An exposed isoleucine lay on a strand of the target, a bacterial DUF5666 domain-containing protein, offering a nonpolar spot on a surface that also held glutamates and asparagines. The binder was a nanobody, numbered here sequentially along its chain, as is the target. All structures and binding effects described here were predicted by computer, and none was measured at the bench.

Target sequence: MKRNFFVIQFLGIMMIHFLSSQSSAIMVGMGTEELTRESKVVIRGEVAEVEAQWSEDGKTIITRASIIITDVFKGETSSNMITVEYEGGEVGEIGYRISDVAPLKTGEEVILFLKSGKSKIEGDVHKIVGKAQGKYTIGNDEIARKCGFSVISGEDIIDNNIHVDKLIDKIRKVK

Starting nanobody: EVQLVESGGGLVQAGGSLRLSCVASGISIPNSRLAWYRQPPGNERDWVATIIQQYPIYADSVKGRFTVSRDNAKNTLYLQMNSLEPEDTATYYCWDRGSNIWGQGTLVTVSS

Predicted structure:
């Protein structure tokens, strides 16, 4: 293992305790206009599968999530299912957490701000714009929420705890 | 008006099976986003399974044991629950995201 582990969950692995990073990244706030402009694709969908594995070079854990698309607000997709890839996750009993990434969980309904990216495993994938800032989870109350980051500036331009219809309207108004 | 009526709950021993039904009216099942949730006693509602378009998806705790399906002719969503465990004890709800309408629920009790 050549990378730092953020979380060690077994006593035996804890004897080889690796450096951990902060639990939350400190960022400059990105408003909905900026997130939309930086994205090639903005979608609503549901997380179907999430699979973590070691990178090819063995240095980090890579998570791939399959998203079933229910709406597209910007851009085009060739399929109703896409792959989003991010660094971090758990393989077996070893966890690897990156502080500025919001993990995707099976069964979540999400709005994602996406760009094209190169997989660290194989193929073309999508990456989340603004990392944790580019992911909303939509609750049963139809409120879109994001978390997993702190901002040094621009908190007042961040749309959070916002009704999904209002968020979508803001996305669609971006020129 | 959207209405959802769950049925098929009951008492079953661990290792047993039940099939839940959710009969829908006011919506067409093929074009809807229906999900199964459950609320264990004294706890919050947890997501169980969803069928979206043609893709069933499941919570990790039920994957391999539960199967969600639909019958378009009967406008009905099903949840086949196999290899039931005591922790599956809950009130099971059908939910339509599009209308934000819940059914009244059906109680499933799994005894050890």
């Amino acid at each position: 293992m050549k990378r730092n582990f953020f979380v060690i969950q077994f006593l035996g692995i804890m004897m080889i305790h690796f450096l951990s990073s902060q639990s939350s990244a400190i960022m400059v706030g990105m408003g909905t206009e900026e997130l939309t402009r930086e994205s090639k694709v903005v979608i609503r969908g549901e997380v179907a599968e999430v699979e973590a594995q070691w990178s090819e070079d063995g240095k980090t854990i890579i998570t791939r999530a399959s998203i079933i698309i229910t709406d597209v607000f910007k851009g085009e997709t060739s399929s109703n299912m896409i792959t989003v890839e991010y660094e971090g996750g758990e393989v077996g009993e070893i966890g690897y957490r990156i502080s500025d990434v919001a993990p995707l969980k099976t069964g979540e309904e999400v709005i994602l701000f996406l760009k094209s990216g190169k997989s660290k495993i194989e193929g073309d994938v999508h990456k989340i714009v603004g990392k944790a800032q580019g992911k909303y989870t939509i609750g049963n109350d139809e409120i879109a929420r994001k978390c997993g980051f702190s901002v040094i500036s621009g908190e007042d331009i961040i749309d959070n705890n916002i009704h999904v219809d209002k968020l979508i309207d803001k996305i669609r108004k971006v020129k | 008006e959207v209405q959802l009526v769950e049925s098929g709950g009951g008492l079953v021993q661990a290792g047993g099976s039940l099939r839940l039904s959710c009969v829908a009216s006011g919506i067409s099942i093929p074009n809807s986003r229906l999900a199964w949730y459950r609320q264990p006693p004294g706890n919050e509602r947890d997501w169980v399974a969803t069928i979206i378009q043609q893709y069933p998806i499941y919570a990790d705790s039920v994957k391999g044991r539960f199967t969600v399906s639909r019958d378009n002719a009967k406008n009905t969503l099903y949840l086949q629950m196999n290899s039931l465990e005591p922790e599956d004890t809950a009130t099971y709800y059908c939910w339509d995201r599009g209308s934000n309408i819940w059914g009244q629920g059906t109680l499933v009790t799994v005894s050890s």

In the starting design, which served as the first lead, the nanobody's CDR2 loop covered that isoleucine, target Ile68. Binder Arg33 and Arg97 formed salt bridges with target glutamates, while binder Tyr37, Trp95 and Trp102 gathered around target Asn140.

## Tyr55Asn

Tyr55Asn, in CDR2, scored below the starting design. The tyrosine had rested against target Ile68 and Met81, and with asparagine the nanobody could not be placed reliably. A small polar amide probably covered those nonpolar side chains poorly.

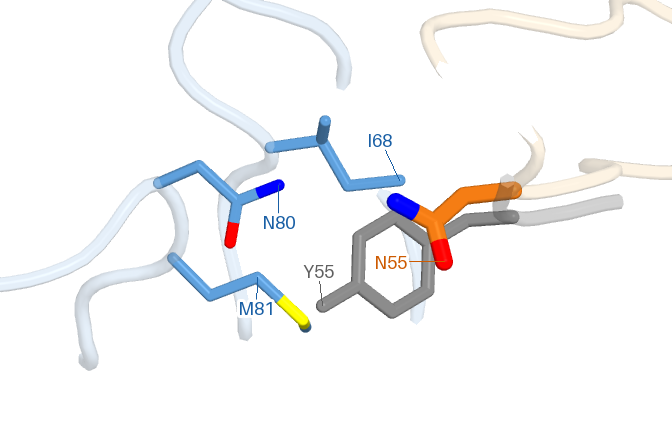
Tyr55Asn is shown with the old side chain in gray, the new one in orange, and target Ile68, Asn80 and Met81 in blue. Throughout, dashed lines are the polar contacts of just the one model drawn; some don't hold up in repeat predictions, and the text doesn't count them.

## Ile57Ala

The CDR2 substitution Ile57Ala was predicted to be harmful. Isoleucine had lain against target Glu46 and Ala48, which alanine's lone methyl group may have been too short to reach. The variant's own contacts were uncertain.

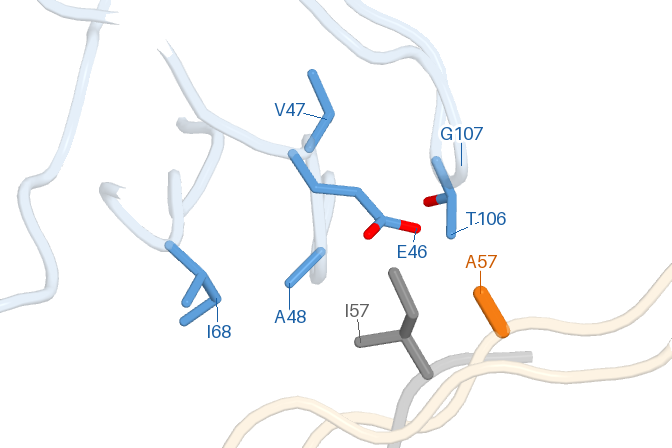
Ile57Ala appears with target residues including Glu46, Ala48 and Ile68.

## Ile57Val

With Ile57Val, the nanobody was expected to be a weaker binder. Valine kept the branched, nonpolar character and lacked only one carbon, yet no dependable binding arrangement emerged. The fit against target Glu46 and Ala48 seemed to need isoleucine's full length.

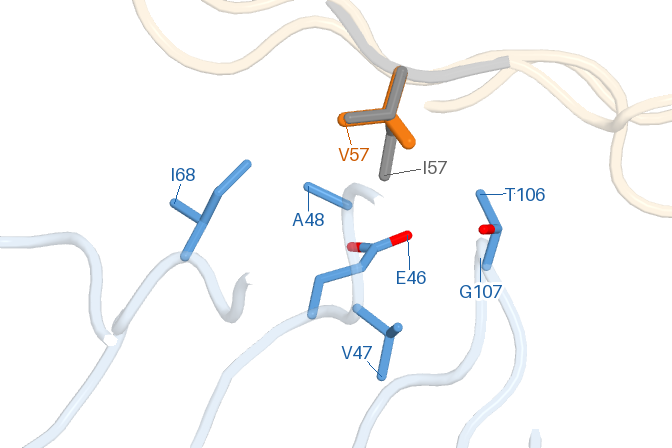
Ile57Val is laid onto the earlier design's pose, near target Glu46, Ala48 and Ile68.

## Ile29Val

Ile29Val, in CDR1, was predicted to be neutral. Neither side chain touched the target consistently. Elsewhere, binder Arg33 settled against target Glu109, binder Tyr55 met target Asn80, and binder Arg97 gained a hydrogen bond to the backbone of target Gly139. These additions brought no clear advantage, and the substitution was not kept.

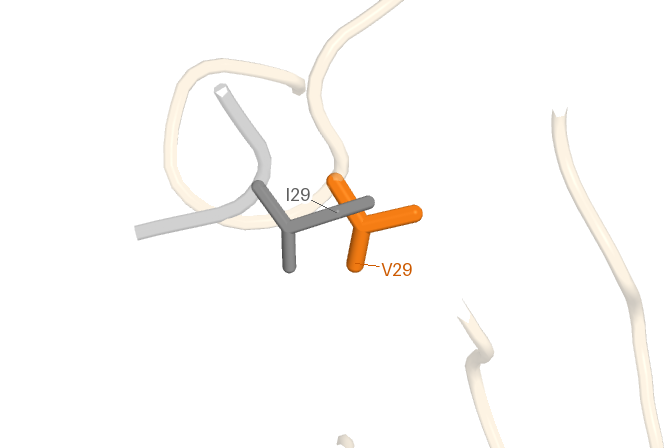
Ile29Val is shown with no target residue close enough to draw.

## Tyr55His

The Tyr55His variant scored below the current lead, still the starting design. Its position on the target was unresolved. Histidine retained an aromatic ring, but a smaller and more polar one, perhaps less suited than tyrosine's to target Ile68 and Met81.

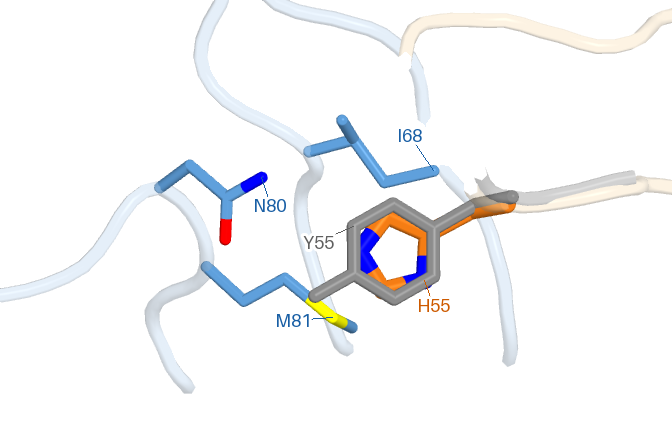
Tyr55His appears beside target Ile68, Asn80 and Met81.

## Arg97His

In CDR3, Arg97His was predicted to be deleterious. Arginine had formed salt bridges with target Glu109 and Glu142, despite lying near the positive charge of target Arg44. The variant gave no trustworthy picture of its contacts, but a shorter, mostly uncharged histidine was unlikely to preserve those bridges.

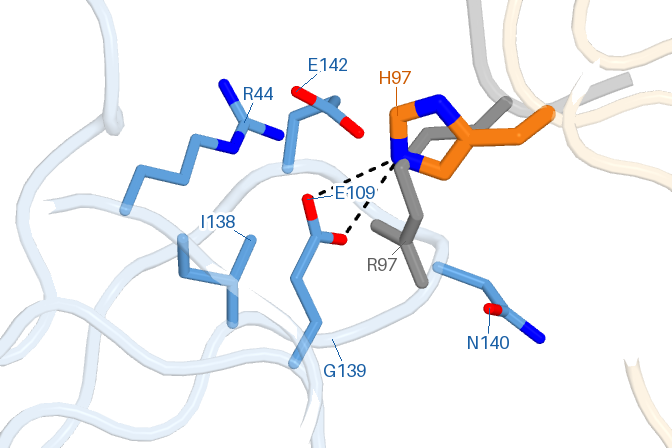
Arg97His is drawn with target residues including Arg44, Glu109 and Glu142.

## Tyr55Phe

Tyr55Phe was expected to make the nanobody a weaker binder. Phenylalanine kept the ring that had covered target Ile68 and Met81, but the complex became uncertain. The missing hydroxyl therefore appeared to matter too, which the nonpolar packing alone did not explain.

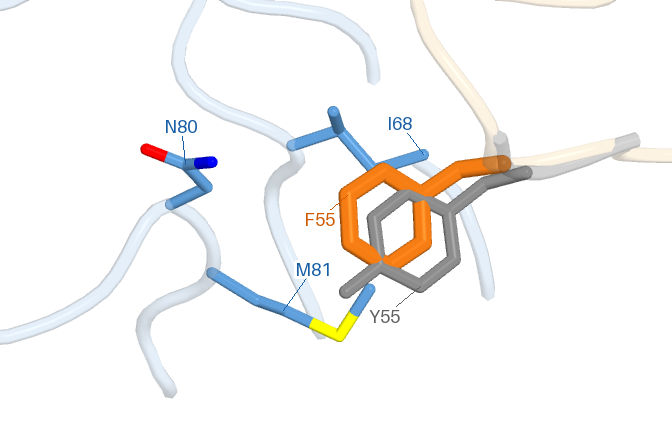
Tyr55Phe is shown alongside target Ile68, Asn80 and Met81.

## Tyr58Asp

Tyr58Asp, in CDR2, scored below the current lead. The tyrosine had only grazed target Thr106, and the variant had no well-defined placement. So faint a contact did not account for the result; the ring may have supported the nanobody's own structure.

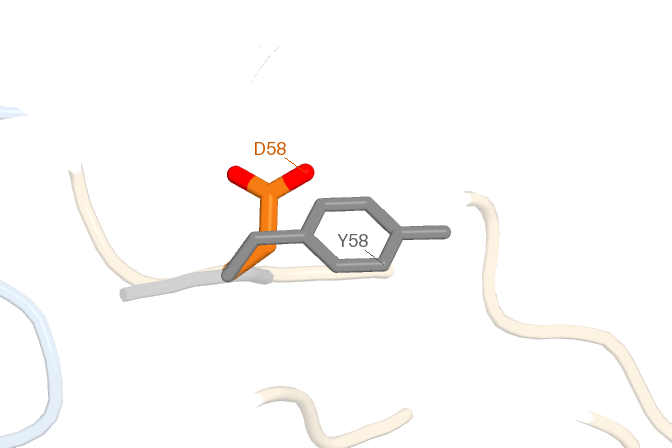
Tyr58Asp appears without target residues, none being near enough to draw.

## Tyr55Glu

The substitution Tyr55Glu was predicted to be harmful. It exchanged the ring against target Ile68 and Met81 for a carboxylate, leaving the binding geometry in doubt. A negative charge was plausibly a poor match for a nonpolar patch with acidic neighbors.

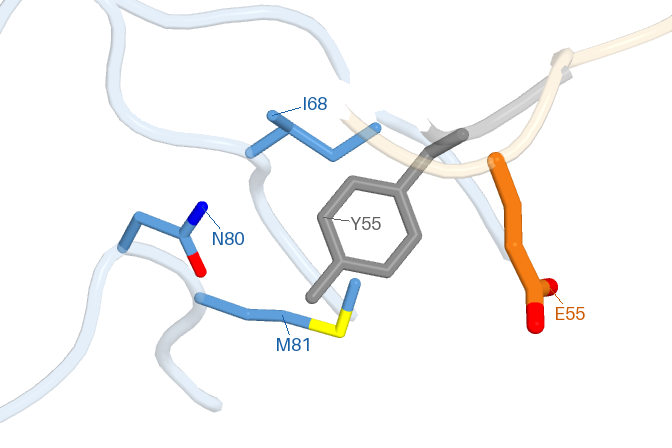
Tyr55Glu is overlaid on the earlier design's pose, beside target Ile68, Asn80 and Met81.

## Gln53Asn

The CDR2 variant Gln53Asn was expected to be a weaker binder. Glutamine had hydrogen-bonded to target Asn80 and the backbone of target Ile69. Asparagine carried the same amide one carbon closer to the main chain, possibly out of reach of those partners, though its contacts could not be established.

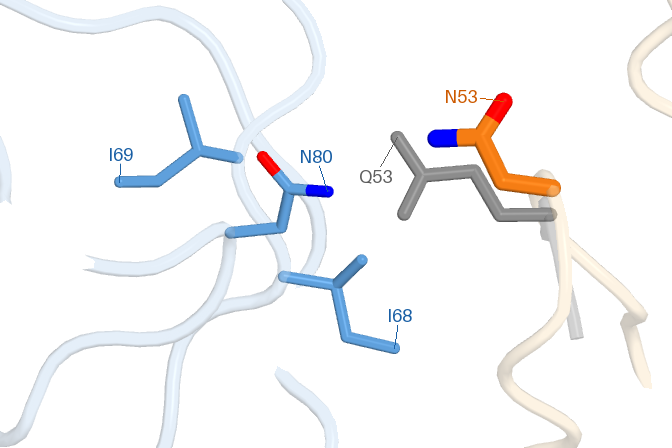
Gln53Asn is drawn with target Ile68, Ile69 and Asn80.

## Gln53Tyr

Gln53Tyr scored above the starting design and became the current lead. Tyrosine kept a hydrogen bond to the backbone of target Ile69, traded the one to Asn80 for packing, and also leaned on Ile68. The gain probably came from combining a broad ring with a polar tip that could still reach the target's backbone.

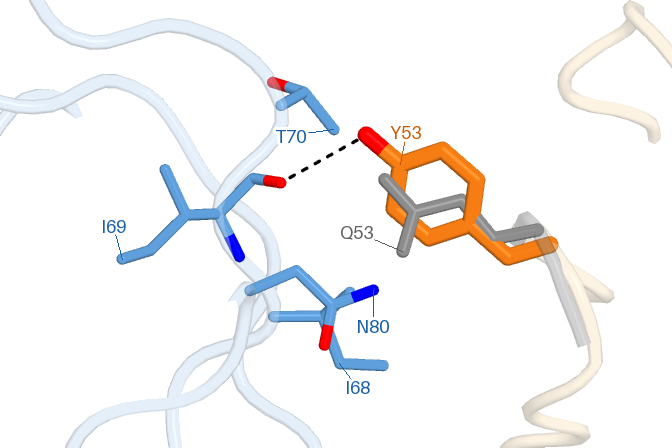
Gln53Tyr is shown with target Ile68, Ile69, Thr70 and Asn80.

## Tyr53Ala

Made in the new lead, Tyr53Ala was predicted to be strongly deleterious. Alanine had neither the ring that met target Ile68 and Asn80 nor a hydroxyl to offer the Ile69 backbone, and no convincing complex was found. This supported a substantial role for the tyrosine side chain.

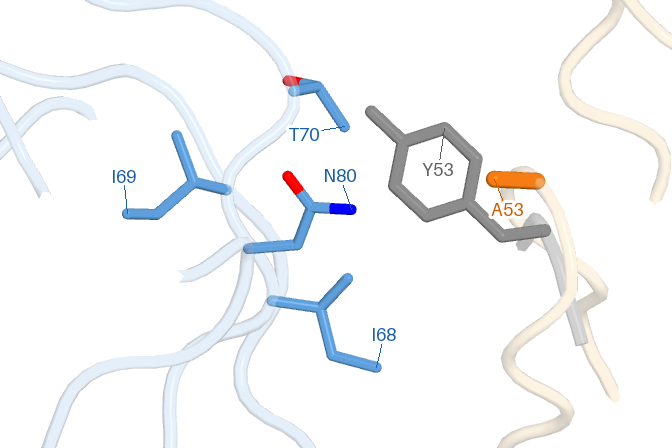
Tyr53Ala appears near target Ile68, Ile69, Thr70 and Asn80.

## Tyr53Ser

Tyr53Ser scored far below the current lead, and its placement was unreliable. Serine offered a hydroxyl, but presumably without the length to reach target Ile69 or the surface to cover Ile68 and Asn80. Binder Tyr53 stayed.

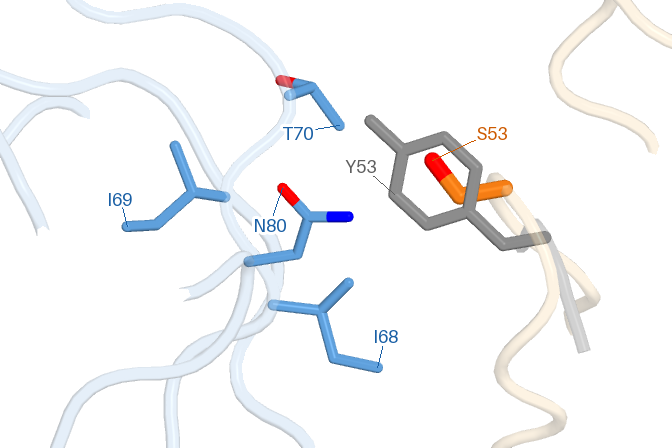
Tyr53Ser is drawn beside target Ile68, Ile69, Thr70 and Asn80.

## Pro30Ser

In CDR1, Pro30Ser was predicted to be beneficial. Neither residue made a lasting contact with the target, so the interface offered no direct explanation. Removing proline's backbone constraint may have let the loop settle differently. The current lead now carried Pro30Ser/Gln53Tyr.

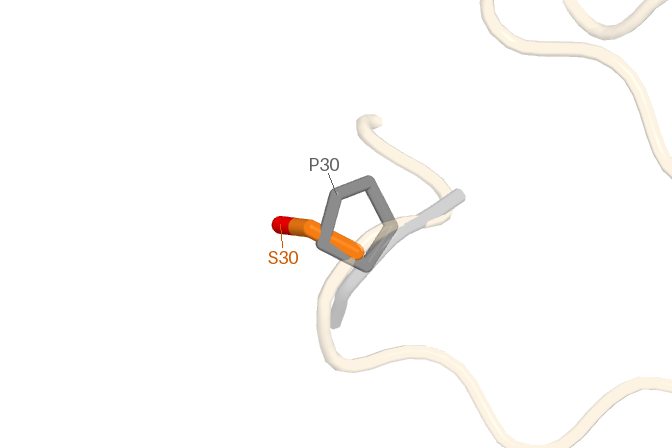
Pro30Ser is shown with no target residue within drawing distance.

## Trp95Gln

With Trp95Gln in CDR3, the nanobody was expected to be a stronger binder, and the substitution was kept. Tryptophan had pressed against target Asn140, whereas glutamine hydrogen-bonded to it, a natural pairing of two amides.

Binder Arg97 also changed partners. It lost its salt bridge to target Glu109 and a hydrogen bond to the Gly139 backbone, but gained a salt bridge to Glu46 and no longer lay close to the positive Arg44. The benefit could have come from the amide pairing, this rearrangement, or both.

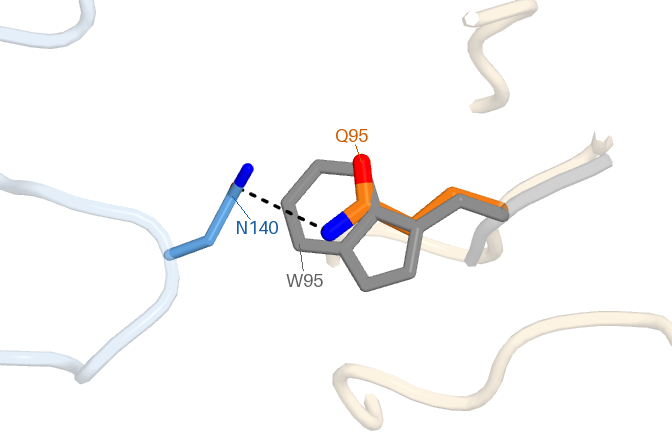
Trp95Gln appears next to target Asn140.

## Ile57Arg

Ile57Arg was predicted to be very harmful and was not carried forward. In the current lead, the isoleucine sat against target Ala48 and Ile68. A long, charged arginine probably fitted that nonpolar spot badly, although the variant's geometry was too uncertain to show how.

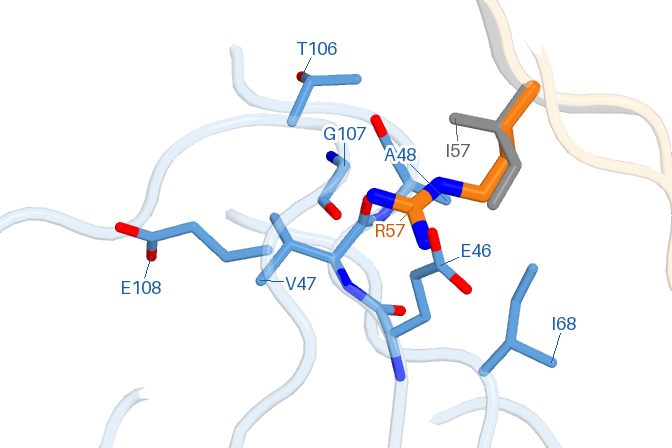
Ile57Arg is laid onto the earlier design's pose, among target residues including Glu46, Ala48 and Ile68.

## What the predictions favored

The best design overall was Pro30Ser/Gln53Tyr/Trp95Gln. It scored far above the starting nanobody, and its interface was predicted with moderate confidence.

Final sequence: EVQLVESGGGLVQAGGSLRLSCVASGISISNSRLAWYRQPPGNERDWVATIIYQYPIYADSVKGRFTVSRDNAKNTLYLQMNSLEPEDTATYYCQDRGSNIWGQGTLVTVSS

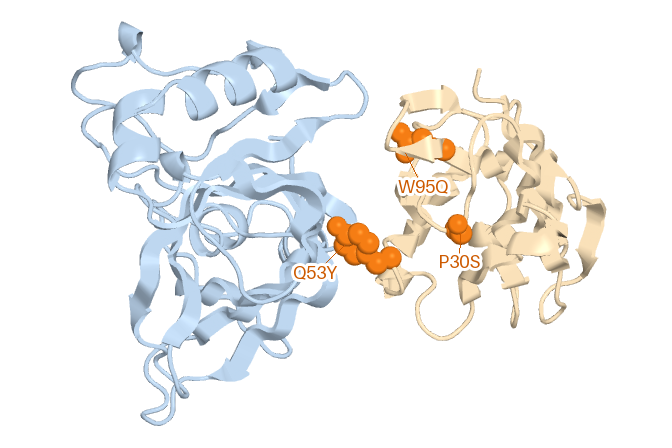
The whole final complex is shown with the target in pale blue, the binder in pale orange, and the Pro30Ser/Gln53Tyr/Trp95Gln side chains as orange spheres.

The predictions favored a binder that surrounded target Ile68 with the CDR2 residues Ile52, Tyr53, Tyr55 and Ile57. Positions 53 and 55 did best with tyrosine, which supplied both a ring for packing and a polar tip. In the final model, Tyr53 hydrogen-bonded to the backbone of target Ile69, and Tyr55 to target Asn80. Position 57 preferred isoleucine to smaller or charged alternatives.

The polar part of the site favored polar partners: binder Gln95 for target Asn140, and binder Arg97 for the glutamates. Binder Arg33 paired with target Glu109, binder Trp47 covered target Thr106 and Gly107, and binder Tyr37, Asn100 and Trp102 also met Asn140, though none of these binder positions was varied. Away from direct contact, serine was preferred to proline at binder position 30.

The changes to avoid in the binder, by these predictions, were short side chains at 53, shrinking or charging Ile57, histidine at 97, aspartate at 58, and replacing Tyr55, even with a residue as similar as phenylalanine.